Interviewer: What surface does this antibody Fv cover on its target, a DUF6522 family protein from Roseobacteraceae?

Designer: A face of arginine-rich strands and an adjoining acidic loop. All structures and binding effects here are model predictions, not experimental findings.

Interviewer: The target sequence is: MKLSLANGQVTVDGADLAPLLAMEPDGLRRKMRDGDVRILSETGEGDDAGRQRVTFWTKQWRVRLTCDAEGVVVKQSRARIGP

The starting antibody, numbered sequentially along each chain, is: VH: EVQLVESGGGLIQPGGSLRLSCAASGLTVSISDMSWVRQAPGKGLEWVSVILRSGQTDYADSVKGRFTISRDNSKNTLYLQMNSLRAEDTAVYYCARSGINSTSWGQGTLVTVSS VL: DIQMTQSPSSLSASVGDRVTITCQASQDIIDELNWYQQKPGKAPKLLIYDADNLRTGVPSRFSGSGSGTDFTFTISSLQPEDIATYYCQQSVLLPETFGQGTRLEIK

Here is the predicted structure of the unmutated complex.
């Protein structure tokens, strides 16, 4: 998986993200529009310089993706956080 | 180099209001995820609030409805508006920006809520 | 919310001793646990991120391990400058809750 890096921002293709959050792409788009998905963006320093990390929360799932300077995902984690 | 400088703390009576400020340099507040964390004297760290890059906010239950996190992008400054203050809100308040392997913290500003 | 429980609450040890602090999460947080050091009058300082990754510039006597719900922070040979309070913090769910802290003193 490769993430988009532009203007200091990391974005994830909805078609790639939706299955990780256990939903369909159209369902994800609606939740994003409605503000029902929280997004955190972080950068790395030192040994992780050039890396970026993005975290997505719904009521049920938390997905975290870490990418290198090229946008290639180097770590992915997924935690169930609700029913 | 990231620097975060909190201000606006002081002594206030219960029921009063204060606005805390966090002036940032070395990062851009409008595209950062910024938090407030507090520490009561002699106690541990307590997460208070976050404002995400998107503008979405979240609060600890103990402050929800009384505190409002906001930012002024033209001043590169984060704020915490604290209303209906209680004695249990007495703490040092830190602003913070988290990273993968680092968290930038300010030096904190003391809020004392006492008669 | 995810509850974080640290043990012990306080601890005294001699210079050169091995020190161990544990942290337990109320639910699975994978490896997404951070360890902070806080010296009196100062802001917390991140030492270890994602359970076992030592931040650049942190002395190698500090280490972390664990996954799931049970995590361990270790100082292999205690030094006088390690006097501080240590906190774990989970980063899986907002609010990113802290443990109650462990005060470390030198005998």
């Amino acid at each position: 998986m490769k993430l988009s890096l532009a203007n200091g921002q990391v974005t994830v293709d909805g078609a790639d993200l939706a299955p990780l959050l256990a939903m369909e792409p159209d369902g994800l788009r609606r939740k994003m529009r409605d503000g029902d998905v929280r997004i955190l963006s972080e950068t790395g320093e030192g040994d992780d310089a050039g890396r970026q990390r993005v975290t997505f929360w719904t009521k049920q799932w938390r997905v975290r993706l870490t990418c290198d300077a090229e946008g290639v995902v180097v770590k992915q984690s997924r935690a169930r956080i609700g029913p | 180099e990231v620097q975060l400088v909190e201000s606006g703390g002081g002594l206030i009576q219960p029921g009063g209001s204060l606005r805390l400020s966090c002036a940032a340099s070395g990062l851009t507040v409008s595209i950062s995820d910024m938090s407030w964390v507090r520490q009561a004297p002699g106690k541990g760290l307590e997460w208070v609030s976050v404002i995400l890059r998107s503008g979405q906010t979240d609060y600890a239950d103990s402050v929800k409805g009384r505190f409002t996190i906001s930012r002024d992008n033209s001043k590169n400054t984060l704020y915490l508006q604290m209303n209906s203050l209680r004695a249990e809100d007495t703490a040092v308040y830190y602003c913070a920006r988290s990273g993968i392997n680092s968290t930038s913290w300010g030096q904190g500003t003391l809020v004392t809520v006492s008669s | 919310d995810i509850q974080m429980t640290q043990s012990p609450s306080s601890l005294s040890a001699s210079v050169g001793d091995r020190v161990t602090i544990t942290c337990q999460a109320s639910q699975d947080i994978i490896d997404e646990l951070n360890w902070y050091q806080q010296k009196p009058g100062k802001a917390p300082k991140l030492l270890i991120y994602d359970a076992d990754n030592l931040r650049t510039g942190v002395p190698s006597r500090f280490s972390g391990s664990g996954s799931g719900t049970d995590f361990t922070f270790t100082i292999s040979s205690l030094q006088p400058e390690d006097i501080a309070t240590y906190y774990c913090q989970q980063s899986v769910l907002l609010p990113e809750t802290f443990g109650q802290g462990t005060r470390l003193e030198i005998k």

What does light I30E do?

Designer: Light Ile30 rests against target Arg78 and Ala79. The change is predicted to weaken binding, so the start remains the template. No reliable pose emerges, but nonpolar contact probably matters more here than a charge complementing the arginine.

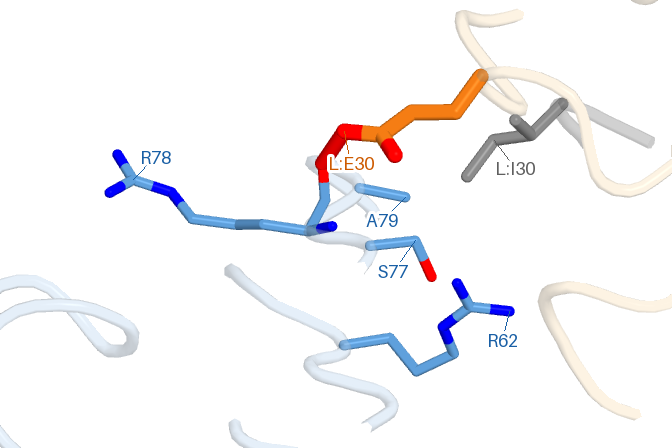
Light I30E near target Arg78 and Ala79, with the old side chain gray, the new one orange and target residues blue. Each close-up shows one of several predicted models, with close polar atoms joined by dashes; the discussion ignores those that don't recur across predictions.

Interviewer: And heavy D58T?

Designer: Heavy Asp58 forms a salt bridge with target Arg38. Predicted binding is essentially unchanged, and the template stands. Threonine hydrogen-bonds to the same arginine, which may compensate for the lost charge.

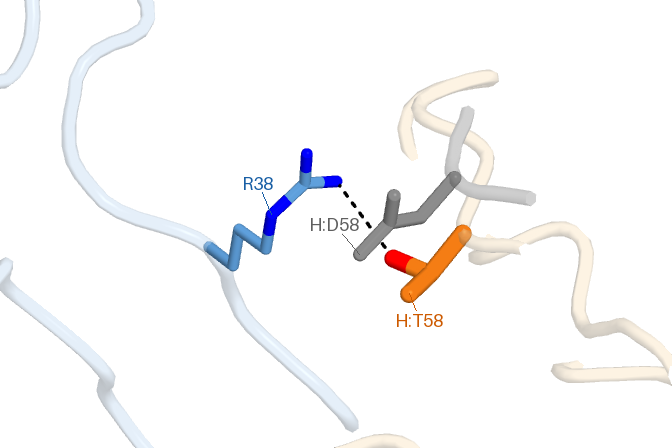
Heavy D58T beside target Arg38.

Interviewer: What about heavy I100L?

Designer: Heavy Ile100 nestles among target residues 42 to 44 and 51 to 53, pairing backbones with Thr43. The leucine design is less likely to bind, by the model, and is dropped. Its placement is uncertain, but leucine is similarly hydrophobic, so isoleucine's shape may matter.

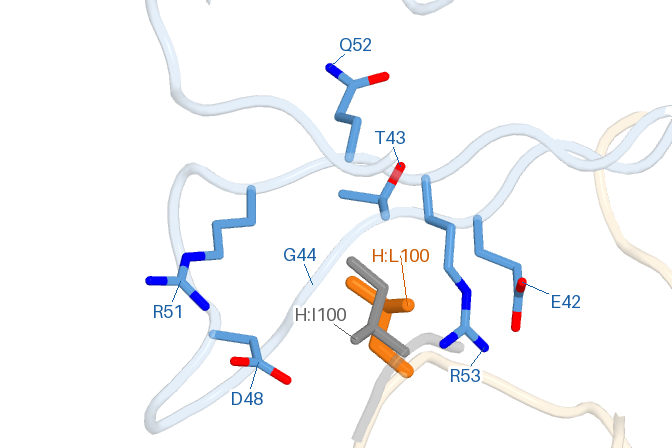
Heavy I100L among target Glu42, Thr43, Arg51 and Arg53.

Interviewer: How does light V92I fare?

Designer: Light Val92 hydrogen-bonds through its backbone to target Trp57. Predicted binding weakens, so valine stays. Isoleucine keeps that bond and adds contact with target Arg62, which leaves the decline unexplained.

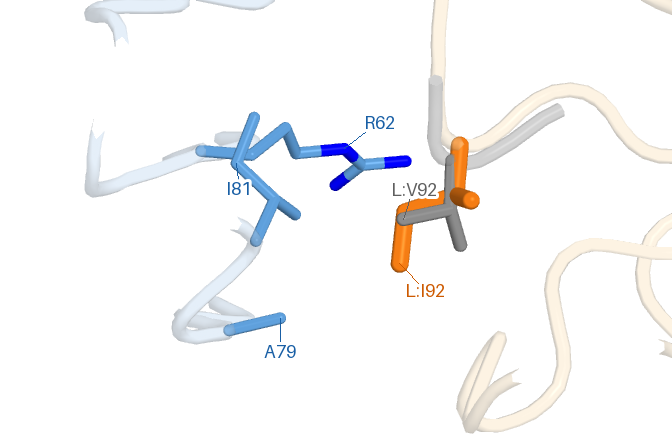
Light V92I near target Arg62, Ala79 and Ile81.

Interviewer: And heavy I100N?

Designer: This replaces the same isoleucine between the target's strands. The model makes the design far less likely to bind, and it is discarded. No dependable pose results; a polar amide presumably replaces the hydrocarbon contacts poorly.

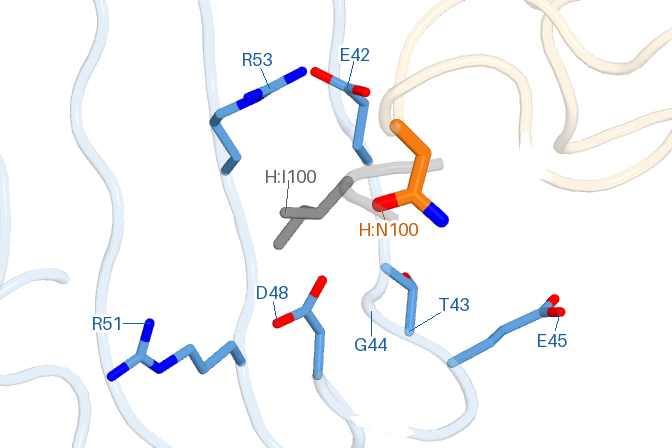
Heavy I100N among target Glu42, Thr43, Arg51 and Arg53.

Interviewer: What happens with heavy G99Q?

Designer: Heavy Gly99 only grazes target Glu42, Thr43 and Arg53. The change is predicted to strengthen binding greatly, and this becomes the template. Glutamine lies against target Glu45 and hydrogen-bonds to it, probably using space glycine leaves empty. Heavy Asn101 shifts its hydrogen bond from target Glu45 to Asp48, and heavy Ser102 releases Glu45.

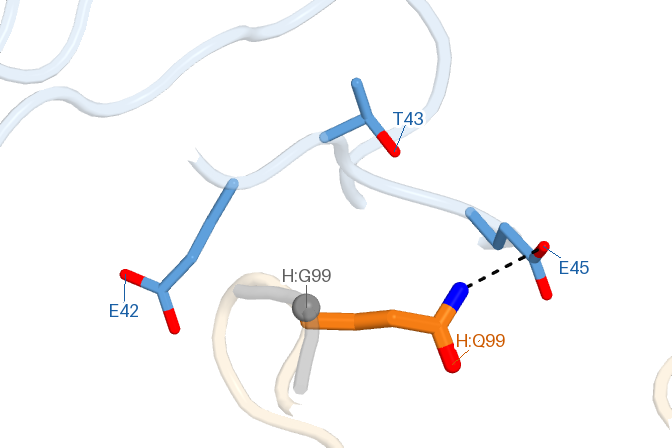
Heavy G99Q beside target Glu42, Thr43 and Glu45.

Interviewer: What about light V92F?

Designer: Valine again offers its backbone bond to target Trp57. With phenylalanine the design is less likely to bind, by the model, so the template holds. The bond survives and the ring reaches target Arg62, Ala79 and Ile81, but light Glu32 loses target Ser77. Both larger replacements suggest that bulk is unwelcome here.

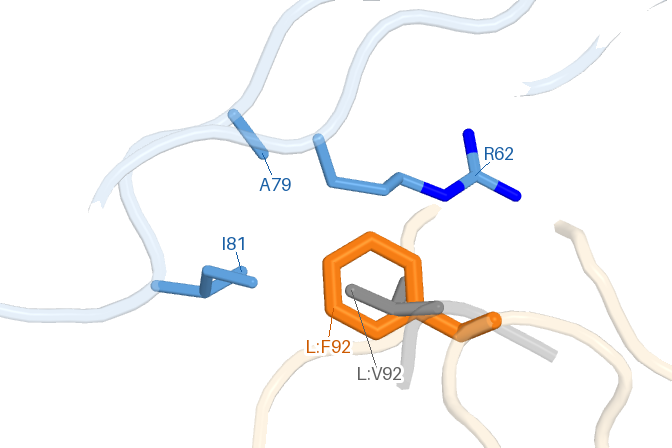
Light V92F near target Arg62, Ala79 and Ile81.

Interviewer: And light E32S?

Designer: Light Glu32 makes salt bridges with target Arg62 and Arg64 and a hydrogen bond to Ser77. Weaker binding is predicted, and glutamate stays. Serine manages only a hydrogen bond to Arg62, so the missing charge is the likely cause.

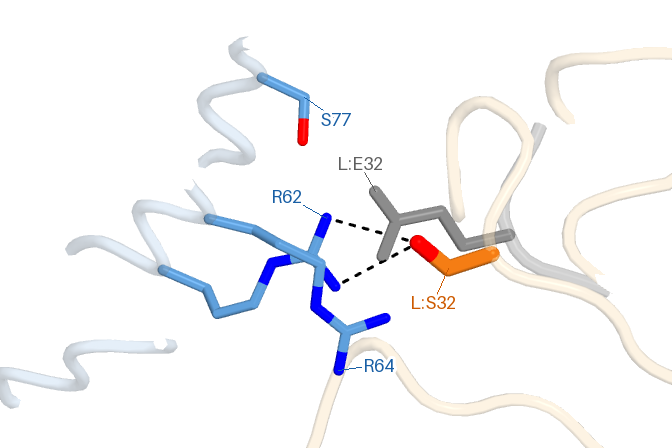
Light E32S facing target Arg62, Arg64 and Ser77.

Interviewer: What does heavy D33N do?

Designer: Heavy Asp33 touches target Leu40 and hydrogen-bonds to the Ser41 backbone. The design is more likely to bind, by the model, and takes over as the template. Asparagine keeps these contacts, while heavy Gln99 gains a bond to target Thr43 and heavy Ser98 loses one to Glu42. Removing negative charge near that glutamate may help.

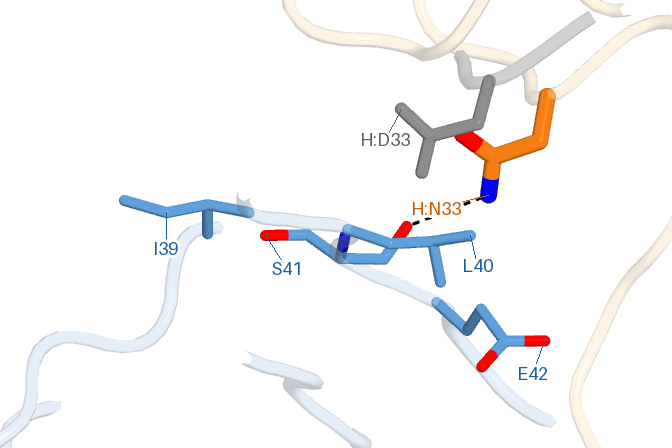
Heavy D33N beside target Leu40, Ser41 and Glu42.

Interviewer: How about heavy N101D + light L93R + light L94I?

Designer: Heavy Asn101 hydrogen-bonds to target Asp48, while light Leu93 and Leu94 touch target Ile81 and Trp57, respectively. The combination is predicted to weaken binding and is set aside. The aspartate bonds to the target backbone from Glu45 to Asp48, though close to Asp48's like charge. Both light positions keep their partners, with arginine adding a bond to Ile81's backbone. No single change can be blamed.

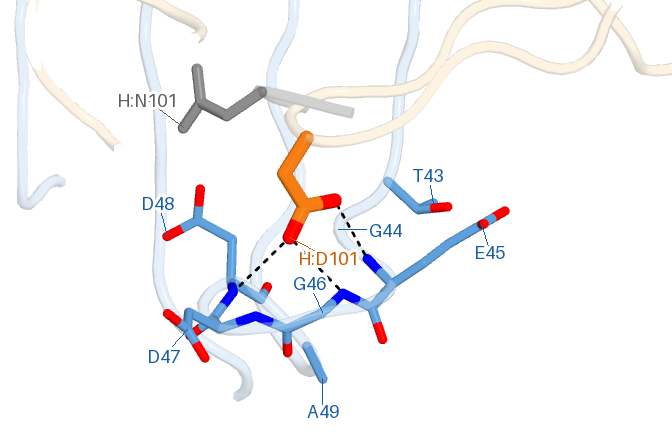
Heavy N101D at the target loop from Gly44 to Asp48.

Interviewer: And heavy S54T + heavy I100D + light T56K?

Designer: Heavy Ser54 brushes target Ile39, heavy Ile100 fills its niche, and light Thr56 hydrogen-bonds to target Asp47. Predicted binding weakens sharply, so none is kept. The pose is unresolved. Putting charge in isoleucine's niche, near target Glu42 and Asp48, is a plausible cause, though not an isolated one.

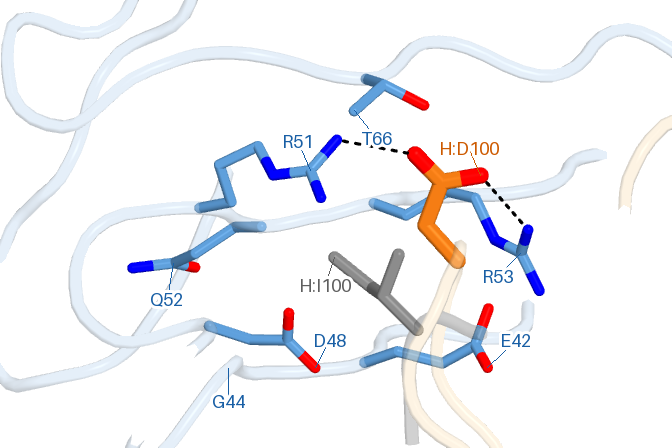
Heavy I100D among target Glu42, Asp48, Arg51 and Arg53.

Interviewer: What about heavy T57E + light E32A + light T56H?

Designer: Heavy Thr57 skims target Arg38, light Glu32 holds the arginine pair, and light Thr56 bonds to target Asp47. This design is much less likely to bind, by the model, and is dropped. The new glutamate hardly engages Arg38, histidine preserves the Asp47 bond, and alanine gives up the salt bridges. That loss probably contributes, though the changes come together.

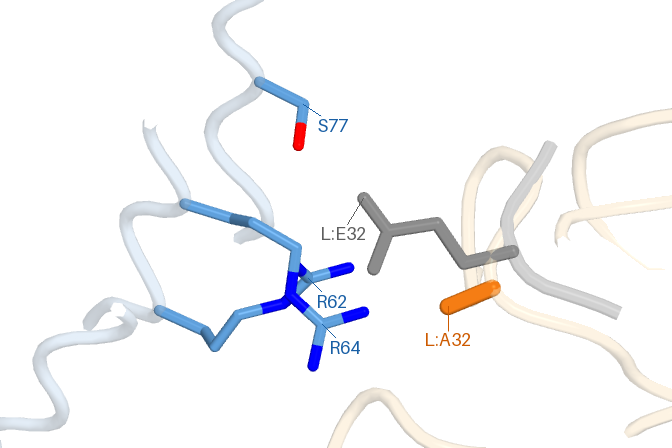
Light E32A facing target Arg62, Arg64 and Ser77.

Interviewer: And light E32S on the current template?

Designer: Light Glu32 still engages target Arg62, Arg64 and Ser77. The change again weakens predicted binding and is not kept. Serine bonds only to Arg62, reinforcing the inference that this spot favors an acid.

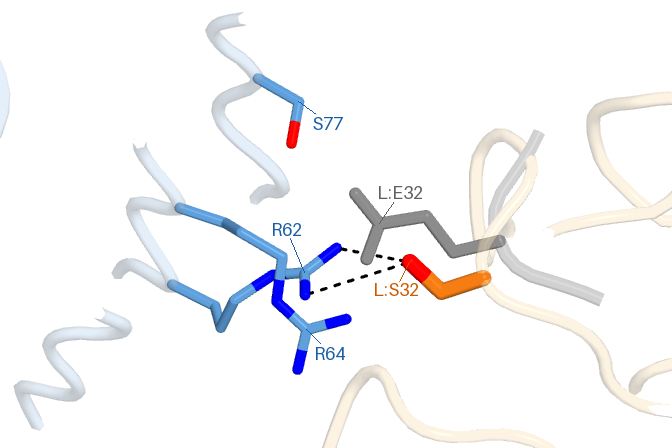
Light E32S beside target Arg62, Arg64 and Ser77.

Interviewer: How does heavy Q56Y + light S91G + light L94F fare?

Designer: Heavy Gln56 lightly touches target residues 37 to 39, light Ser91's backbone bonds to target Arg64, and light Leu94 meets target Trp57. The model rates the design less likely to bind, leaving the template in place. Tyrosine engages target Arg38, but heavy Leu52 and Asp58 lose it. Glycine gives up the Arg64 bond, while phenylalanine keeps Trp57. Either loss could be responsible.

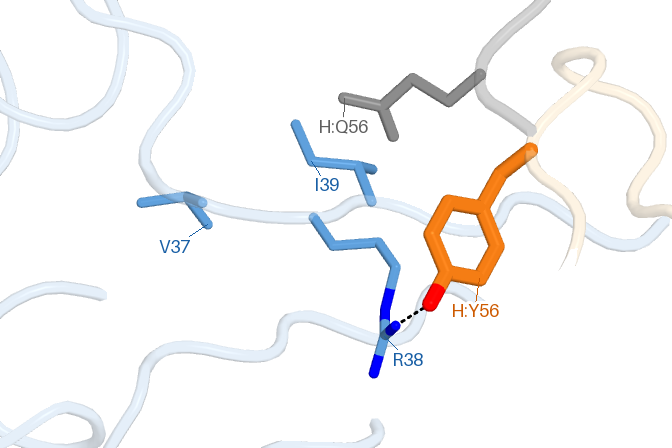
Heavy Q56Y beside target Val37, Arg38 and Ile39.

Interviewer: And heavy N101D + light E32D + light P95I?

Designer: Heavy Asn101 bonds to target Asp48, light Glu32 holds the arginines and Ser77, and light Pro95 has no lasting target contact. Together the changes are predicted to strengthen binding, giving a new template. Heavy Asp101 bonds along the target backbone from Glu45 to Asp48, despite the nearby like charge. Light Asp32 retains the salt bridges without Ser77, and light Ile95 makes no consistent contact. The backbone bonds may help, but N101D also appears in a design predicted weaker, so credit stays with the combination.

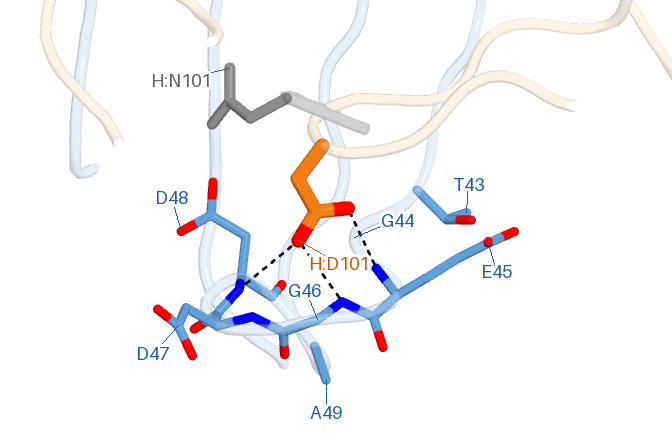
Heavy N101D alongside target Glu45, Gly46, Asp47 and Asp48.

Interviewer: Which design is best overall?

Designer: That one, carrying heavy D33N + G99Q + N101D and light E32D + P95I. By the model, it is far more likely to bind than the start.

Its sequence is: VH: EVQLVESGGGLIQPGGSLRLSCAASGLTVSISNMSWVRQAPGKGLEWVSVILRSGQTDYADSVKGRFTISRDNSKNTLYLQMNSLRAEDTAVYYCARSQIDSTSWGQGTLVTVSS VL: DIQMTQSPSSLSASVGDRVTITCQASQDIIDDLNWYQQKPGKAPKLLIYDADNLRTGVPSRFSGSGSGTDFTFTISSLQPEDIATYYCQQSVLLIETFGQGTRLEIK

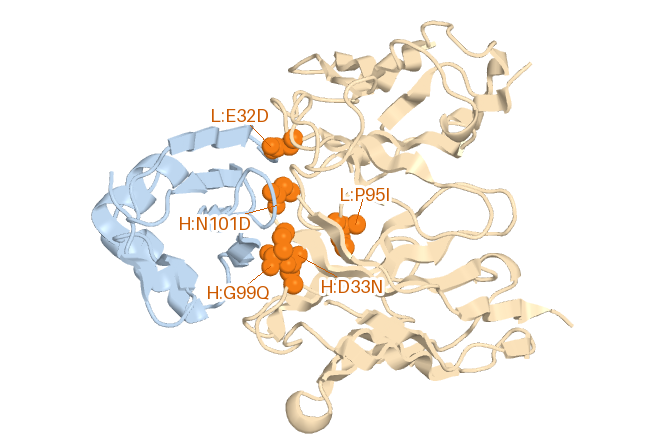
The whole final complex, with the target pale blue, the binder pale orange and side chains differing from the start as orange spheres.

Interviewer: So what does this target want from a binder?

Designer: The predictions favor isoleucine at heavy 100 between the target's strands, glutamine at heavy 99 reaching Thr43 and Glu45, and neutral asparagine at heavy 33 against Leu40. Heavy 58 accepts aspartate or threonine for target Arg38, while aspartate at heavy 101 suits the acidic loop only in some combinations.

On the light chain, they favor an acid at 32 facing target Arg62 and Arg64, nonpolar isoleucine at 30 and compact valine at 92. Light Asp31 and Asp50 also pair with the target's basic residues, though neither is varied. The predictions argue against replacing heavy Ile100, neutralizing light 32, putting an acid at light 30 or enlarging light 92 for extra contact.